Reading the interface of a minibinder against a DUF1579 protein

The target is a DUF1579 domain-containing protein from Actinomycetes: MSESEELREKMDRLVGTWRSAGRFIGGDYVGQDWSGHDIYEWFPGERQMVHRVDVEIFGGRNEALELFTPREGSATEFDQTSFNADGTVEHALGSFDDKGRYRNDGEGIRATVTFHGPEEMRAHWEMRQPDGTWIDWMLVAFTRVGDPHIEIRSKDDHTS

The starting design is a 64-residue minibinder: SPGIGSNSPRGSLRLMIQYLKFLMKRYKEEGTEEAREAAIKQAKYVVAMAKKHGIEDLLPLIFE

Here is the predicted structure of the unmutated complex.
């Protein structure tokens, strides 16, 4: 199996529409919950994966769009490009570890996604403290509720 | 990013600002000391994070 096929199989585990539910377990928001959907779908041609975040948090809606691009010749790494609501574009590196977990390492925060069969995955977010140690920040549960479908609103649906 | 957003300081700060705006709206509507204190605490956090990461360019989002 080529490195590209190996990475694709790992990323395939993300595909779907997921009901997501988060709970802050550290930091200043302990006891706050959020919920919504996360959708992962291969773009036609399967050269990128599209990820849509659509959640309610802090009394408002939070939406994000990301593209994941497998790195050529890598069995584990893909580039992440995030398109923010303010028009800015951000870049990160995603990876799978030797236990098959999806790792997302940011500045001061990081996540590990663990898969529990085909219908469930969970994210463990951590945040870095001023002293350089890491504490638990947030737990997120994802339950697969369907096939992927990333909706694109038409011009006639301007208010939704 | 799994779940709520970006894995970057900018993405995190945007969410912190959204929470601040929620608390500011709640204080405007309720007028309680508890709502006021919550908004002030979050505002201090937003400013501190913006300074820590050199991303004060996002602070005007508070007033949008």

The site spans the target's strands and neighboring loops, mixing hydrophobic residues such as W34, F58 and W125 with acidic ones such as D28, D86 and E90. The binder meets it with an N-terminal loop and two helices. Each round makes one or two swaps in the template, meaning the best binder so far. All structures and outcomes here come from comparing computed models, and none is measured.

Round 1. For binding to the target, is Y45F in the second helix an upgrade or a downgrade?

Prediction: Neither; a sideways move. Both rings rest against target D28, which suggests that the tyrosine hydroxyl adds little. A hydrogen bond between binder Q42 and target Y29 disappears at no evident cost. The template keeps Y45.

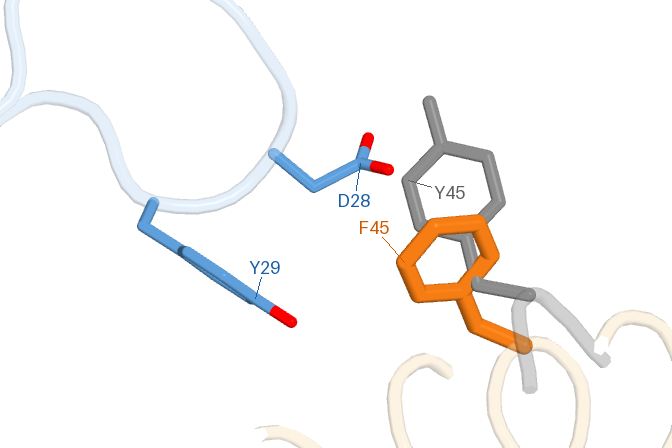
Y45F beside target D28 and Y29, with the old side chain in gray, the new one in orange and target residues in blue. Here and below, any dashes link polar atoms that lie close in one sampled model; some don't hold up in repeat predictions, and the text doesn't count them.

Round 2. Does S12F in the first helix affect how the binder binds?

Prediction: It seems to, and binding improves. Serine only grazes target I109, whereas phenylalanine settles among target F24, Y29, F58 and W137. Burying a ring in this aromatic cluster probably outweighs the contacts lost farther along the helix, at binder Q18, Y19 and F22. S12F joins the template.

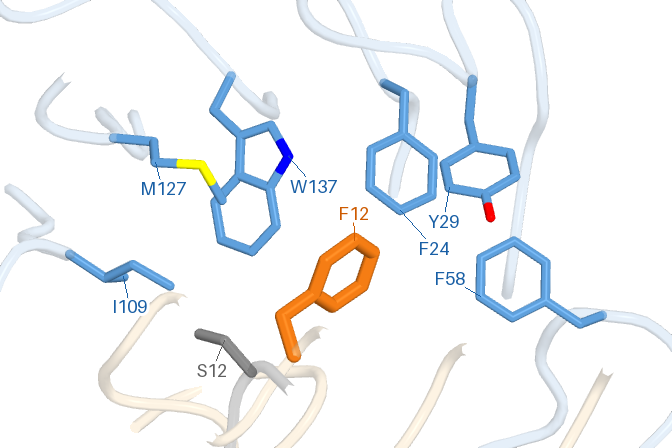
S12F among target F24, Y29, F58, I109 and W137.

Round 3. Does K52R in the second helix disrupt association with the target?

Prediction: No, association is essentially unaffected. Lysine hydrogen-bonds to target Q129 and leans on P130. Arginine keeps the positive charge and the proline contact but drops the bond, apparently a cheap loss. K52 stays.

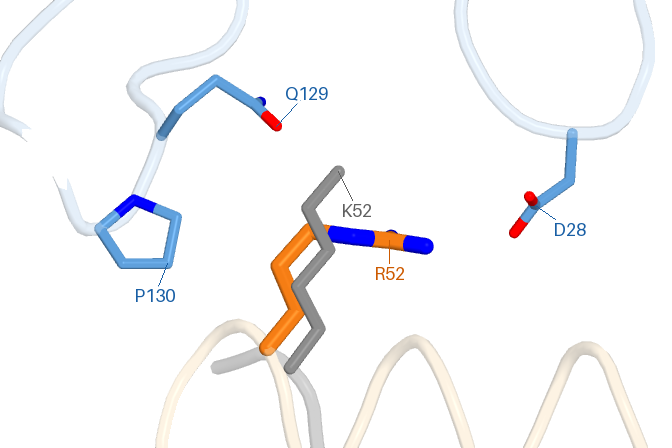
K52R near target Q129 and P130.

Round 4. Is L15F in the first helix an upgrade or a downgrade?

Prediction: A downgrade. Leucine sits against target F58 and N62, while phenylalanine reaches target F24, I57, F58 and W137. The binder shifts, however, and its I4 loses touch with target W34 and M138. A second ring may crowd the cluster that binder F12 already occupies. The template retains L15.

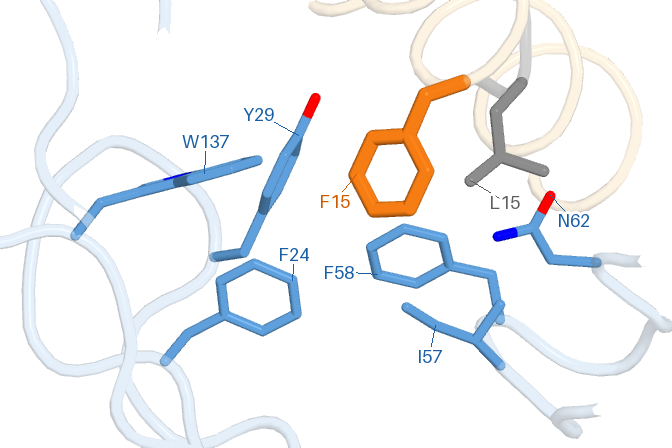
L15F with target F24, I57, F58, N62 and W137.

Round 5. Does F22R in the first helix make a difference to binding?

Prediction: It seems to, and binding improves greatly. Phenylalanine merely brushes target G59. Arginine lies along target G59 and G60 and hydrogen-bonds to the backbone of F58. Glycines leave a loop's backbone accessible, which plausibly suits a long hydrogen-bond donor better than a ring. F22R is carried forward.

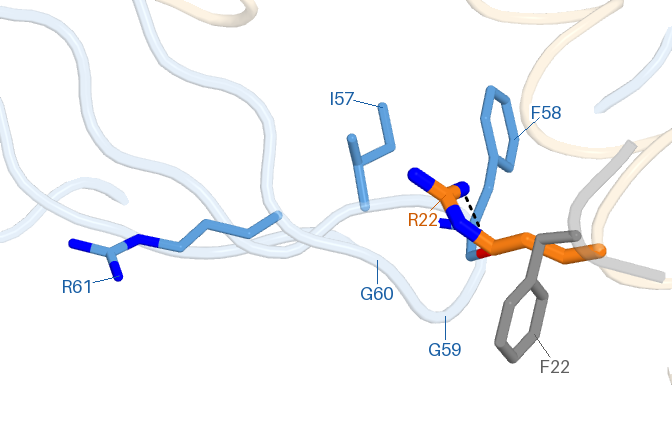
F22R alongside target F58, G59 and G60.

Round 6. Does N7P in the N-terminal loop disrupt association?

Prediction: Yes, association is disrupted. Asparagine hydrogen-bonds to target S82 and N104 through its side chain, and to target E90 through its backbone. Proline keeps a backbone bond to target E107 but loses those others. It has neither a polar side chain nor a backbone NH, which likely explains the decline. N7 stays.

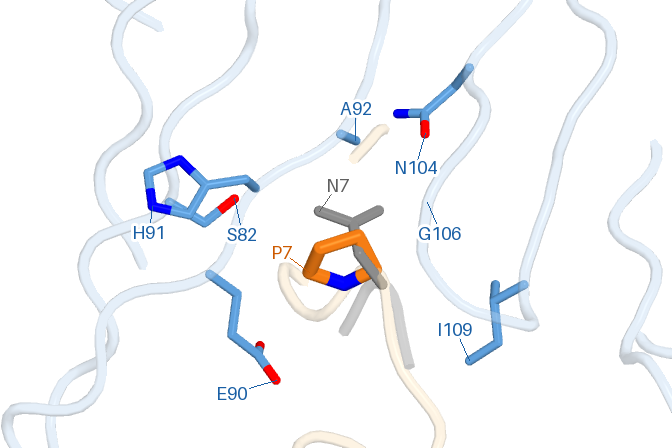
N7P among target S82, E90, A92 and N104.

Round 7. Are G11Q and R22V, both in the first helix, an upgrade or a downgrade together?

Prediction: A large downgrade. Where glycine hardly meets target E90, glutamine contacts it and hydrogen-bonds to target D86 and T88. Valine, though, gives up arginine's hold on target F58 through G60, and binder P2 and N7 lose contacts too. Losing arginine is a plausible cause given round 5, but the glutamine may share the blame. Neither swap is kept.

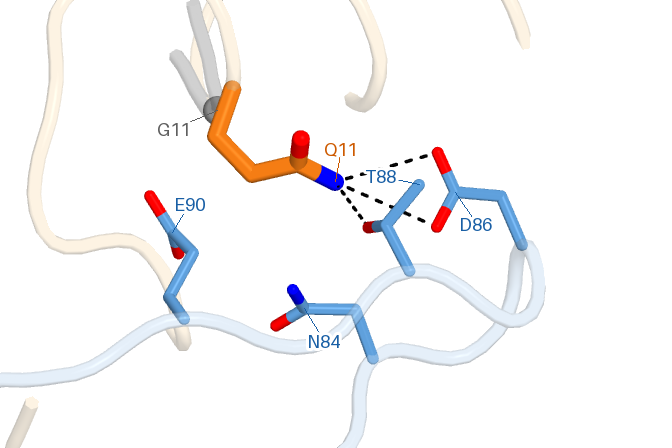
G11Q facing target N84, D86, T88 and E90.

Round 8. Does Q18N in the first helix affect binding?

Prediction: It doesn't appear to. Glutamine has no lasting contact with the target in this template, and neither does the shorter asparagine. Binder L15 slips away from target I57 and F58 without an apparent penalty. The template is unchanged.

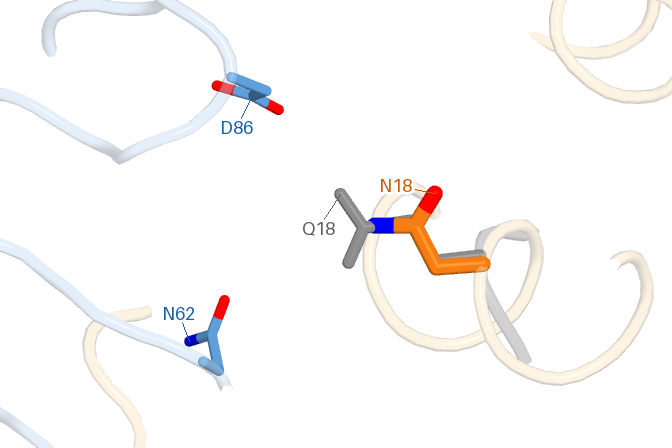
Q18N with target N62 and D86.

Round 9. Does G5D in the N-terminal loop disrupt association?

Prediction: Yes, severely. Glycine lightly touches target V53, N62, A64, N84 and E90. Aspartate hydrogen-bonds to target N62 and presses on A64, but binder I4 loses its backbone bond to target N62, and binder R22 its bond to target F58. The spot may be too tight for a side chain, or too near target E90 for a negative charge. G5 stays.

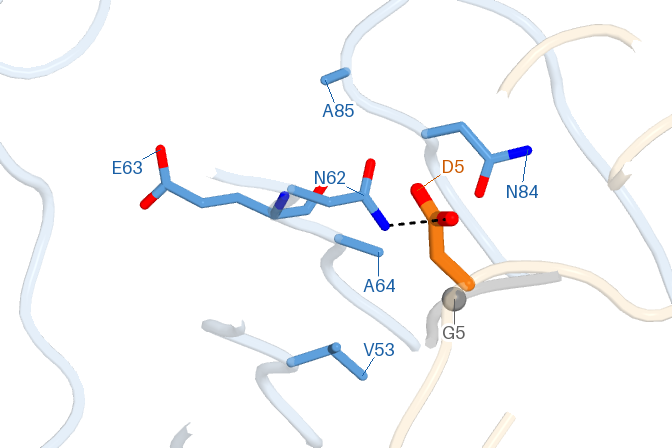
G5D among target V53, N62, A64 and N84.

Round 10. Is the first-helix pair R14E and Q18L an upgrade or a downgrade?

Prediction: A large downgrade. Arginine forms a salt bridge with target D86, and glutamate replaces it with a negative charge close to that same acid. Position 18 still makes no steady contact, while binder R22 loses its bond to target F58. Repulsion is the likeliest explanation, although neither swap is tested alone. Both are dropped.

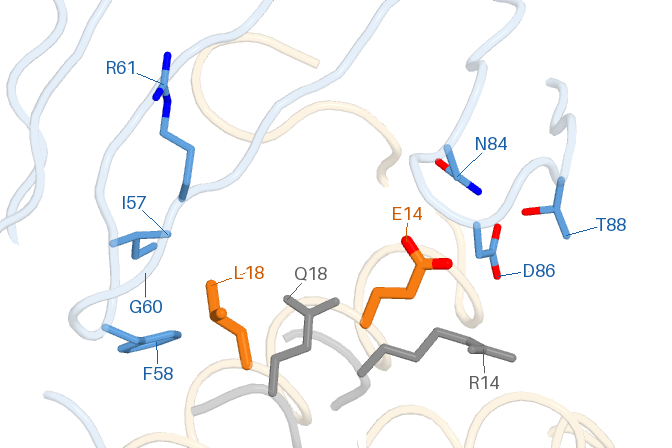
R14E and Q18L with target F58, N84, D86 and T88.

Round 11. Does Y19L in the first helix change how the binder binds?

Prediction: It seems to, and binding weakens sharply. Tyrosine rests on target F58. Leucine touches both target F58 and Y29, but the binder moves, and its I4 loses target W34, I57 and W137. The flat ring may help seat the helix so that the loop also fits. The template keeps Y19.

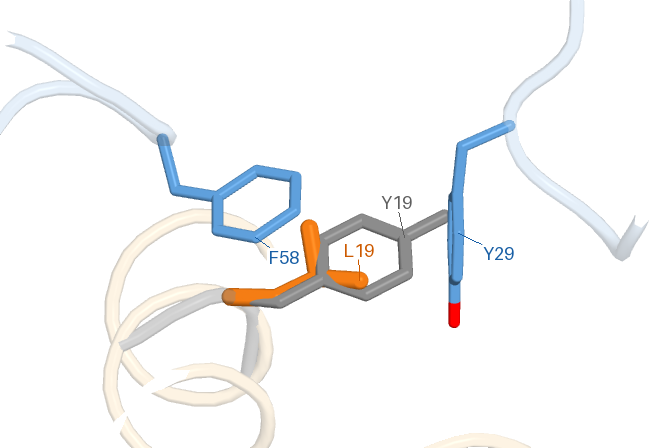
Y19L near target Y29 and F58, with the old binder laid onto the new pose.

Round 12. Does Y45K in the second helix disrupt association?

Prediction: No, association is promoted. Lysine preserves tyrosine's contacts with target D28 and Y29 and adds a hydrogen bond to the D28 backbone. That bond may account for the gain, perhaps helped by a positive charge beside an acidic residue. Y45K enters the template.

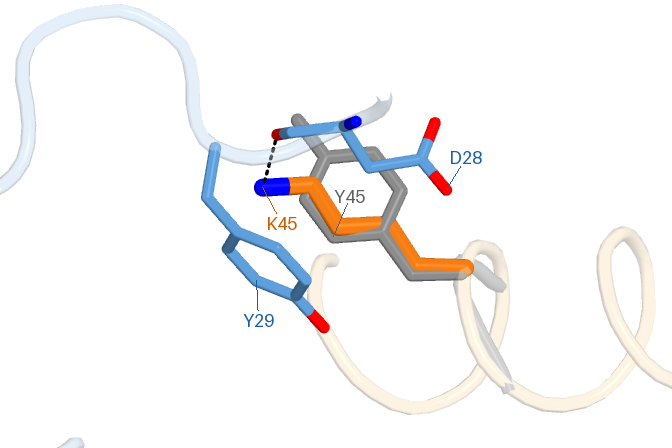
Y45K beside target D28 and Y29.

Round 13. Is S1N, at the tip of the N-terminal loop, an upgrade or a downgrade?

Prediction: Neither; a sideways move. Both residues touch target W125 and bond to target E66 through their backbone, and asparagine adds a backbone bond to target N104. With the main chain doing the bonding, the choice between these side chains may matter little. S1 stays.

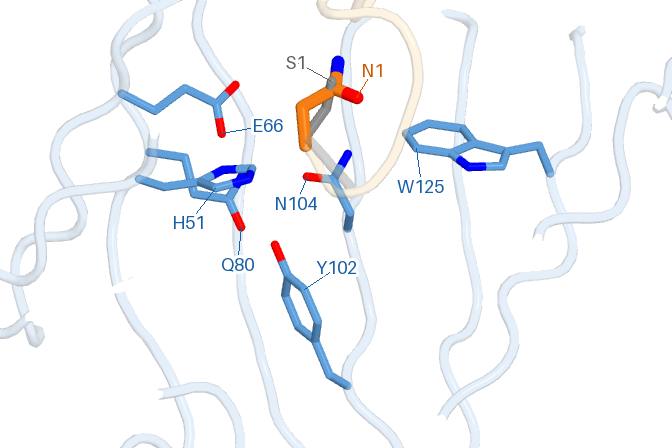
S1N among target E66, N104 and W125.

Round 14. Do F12E and R14P in the first helix affect binding?

Prediction: They seem to, and binding weakens drastically. The variant cannot be placed reliably on the target, so there are no new contacts to read. Glutamate puts a charge where phenylalanine fills the aromatic cluster, and proline may distort the helix where arginine meets target T88. Either could do the damage, and neither is kept.

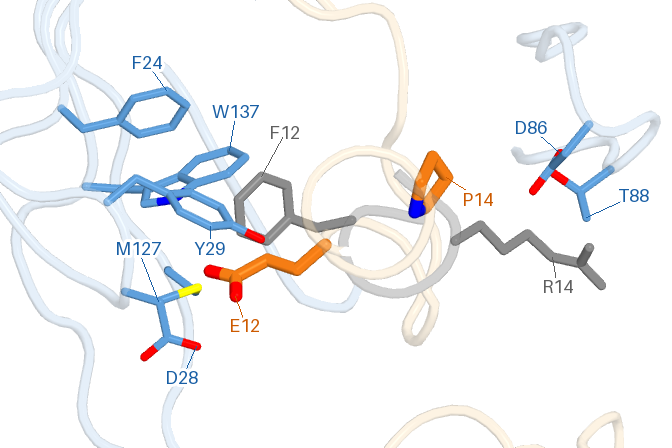
F12E and R14P with target F24, Y29, D86, T88 and W137.

Round 15. Does L15I in the first helix disrupt association?

Prediction: No, association is about the same. Isoleucine holds on to target F58 and N62 but not I57, while binder R14 regains a salt bridge to target D86 that the current template lacks. Set beside round 4, this suggests that the position accepts a leucine-sized group more readily than a ring. L15 remains.

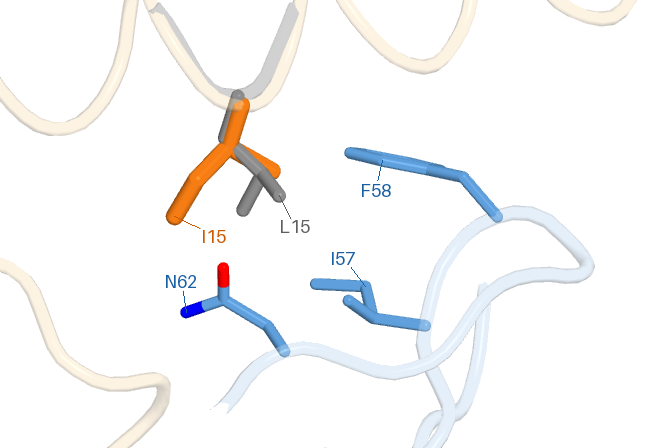
L15I against target I57, F58 and N62.

Round 16. Are S6V in the loop and P9H at the start of the first helix an upgrade or a downgrade?

Prediction: An upgrade. Proline lies against target G108 and I109. Histidine hydrogen-bonds to the backbones of target G108 and R128, touches M127, and pairs its own backbone with that of target E107. Valine, like serine, only skims the target. The contacts point toward histidine, but the pair must share the credit. Both swaps join the template.

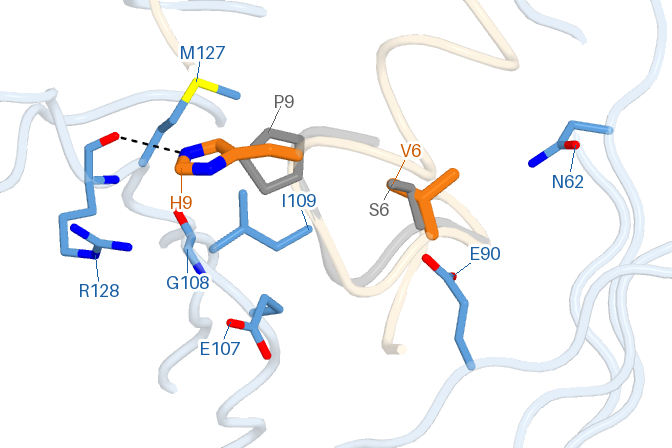
P9H and S6V with target E90, E107, G108, M127 and R128.

Round 17. Do K45I and H53Y in the second helix affect binding?

Prediction: They don't appear to. Isoleucine still touches target D28 and Y29 but loses lysine's hydrogen bond. Tyrosine turns histidine's glancing contacts into hydrogen bonds with target Q129 and the R128 backbone, and rests on target P130. A loss and a gain may cancel, or both effects may be small. The template keeps K45 and H53.

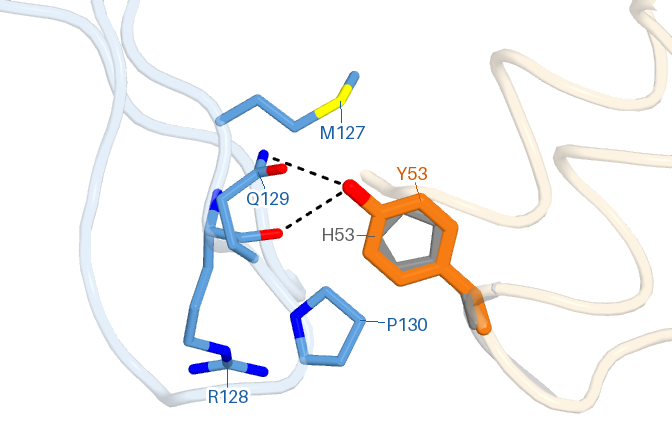
H53Y beside target M127, R128, Q129 and P130.

Round 18. Do I4F in the loop and H9P in the first helix disrupt association?

Prediction: Yes, association is disrupted. Phenylalanine keeps isoleucine's contacts with target W34, I57 and M138, and trades target W125 for F24 and W137. Proline gives up the hydrogen bonds to target E107, G108 and R128. That loss fits round 16, although the bulkier ring at position 4 could also contribute. Neither swap is adopted.

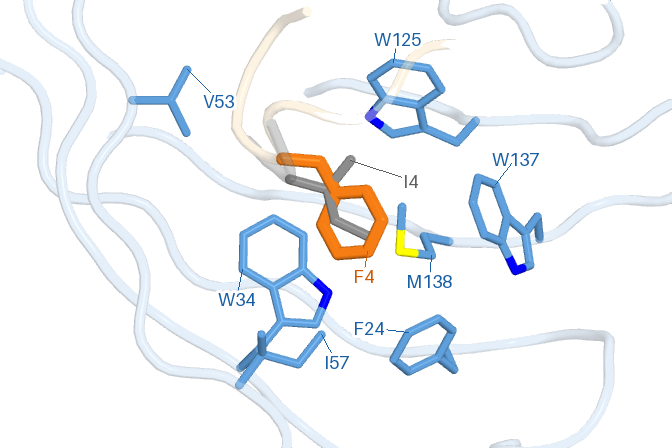
I4F among target F24, W34, I57, W125, W137 and M138.

The best design overall is the template from round 16, which carries S6V, P9H, S12F, F22R and Y45K. It has a confidently modelled interface and is predicted to bind far better than the start.

Its sequence is: SPGIGVNSHRGFLRLMIQYLKRLMKRYKEEGTEEAREAAIKQAKKVVAMAKKHGIEDLLPLIFE

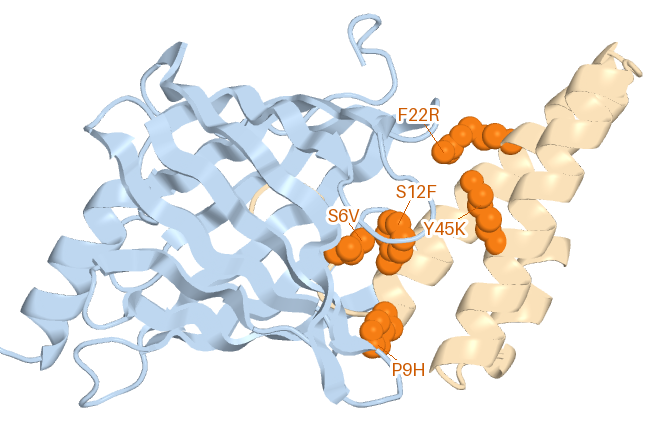
The final complex, with the target in pale blue, the binder in pale orange and side chains that differ from the start as orange spheres.

So what does this target want from a binder? In the N-terminal loop, the predictions favor a close fit: glycine over aspartate at position 5, and a hydrogen-bonding asparagine over proline at 7. Binder P2 and I4 supply hydrophobic contacts, and several poorer variants loosen I4 even when the swap lies elsewhere.

In the first helix, they favor an aromatic ring at 12 for the target's F24, Y29, F58 and W137 cluster, leucine or isoleucine at 15, and tyrosine at 19. Along the target's loops, they favor side chains that can bond to exposed backbone: above all arginine at binder position 22, along with lysine at 45 and histidine at 9, the last supported only in company with valine at 6. Binder positions 1, 18 and 52 tolerate the conservative swaps tried.

The predictions argue against a bulky ring at binder position 15 and leucine at 19. With less certainty, because these swaps come in pairs, they also disfavor acids at 12 or 14, proline at 14 and a short hydrophobic side chain at 22. Throughout, a swap's new contacts need weighing against what the rest of the modelled interface gives up.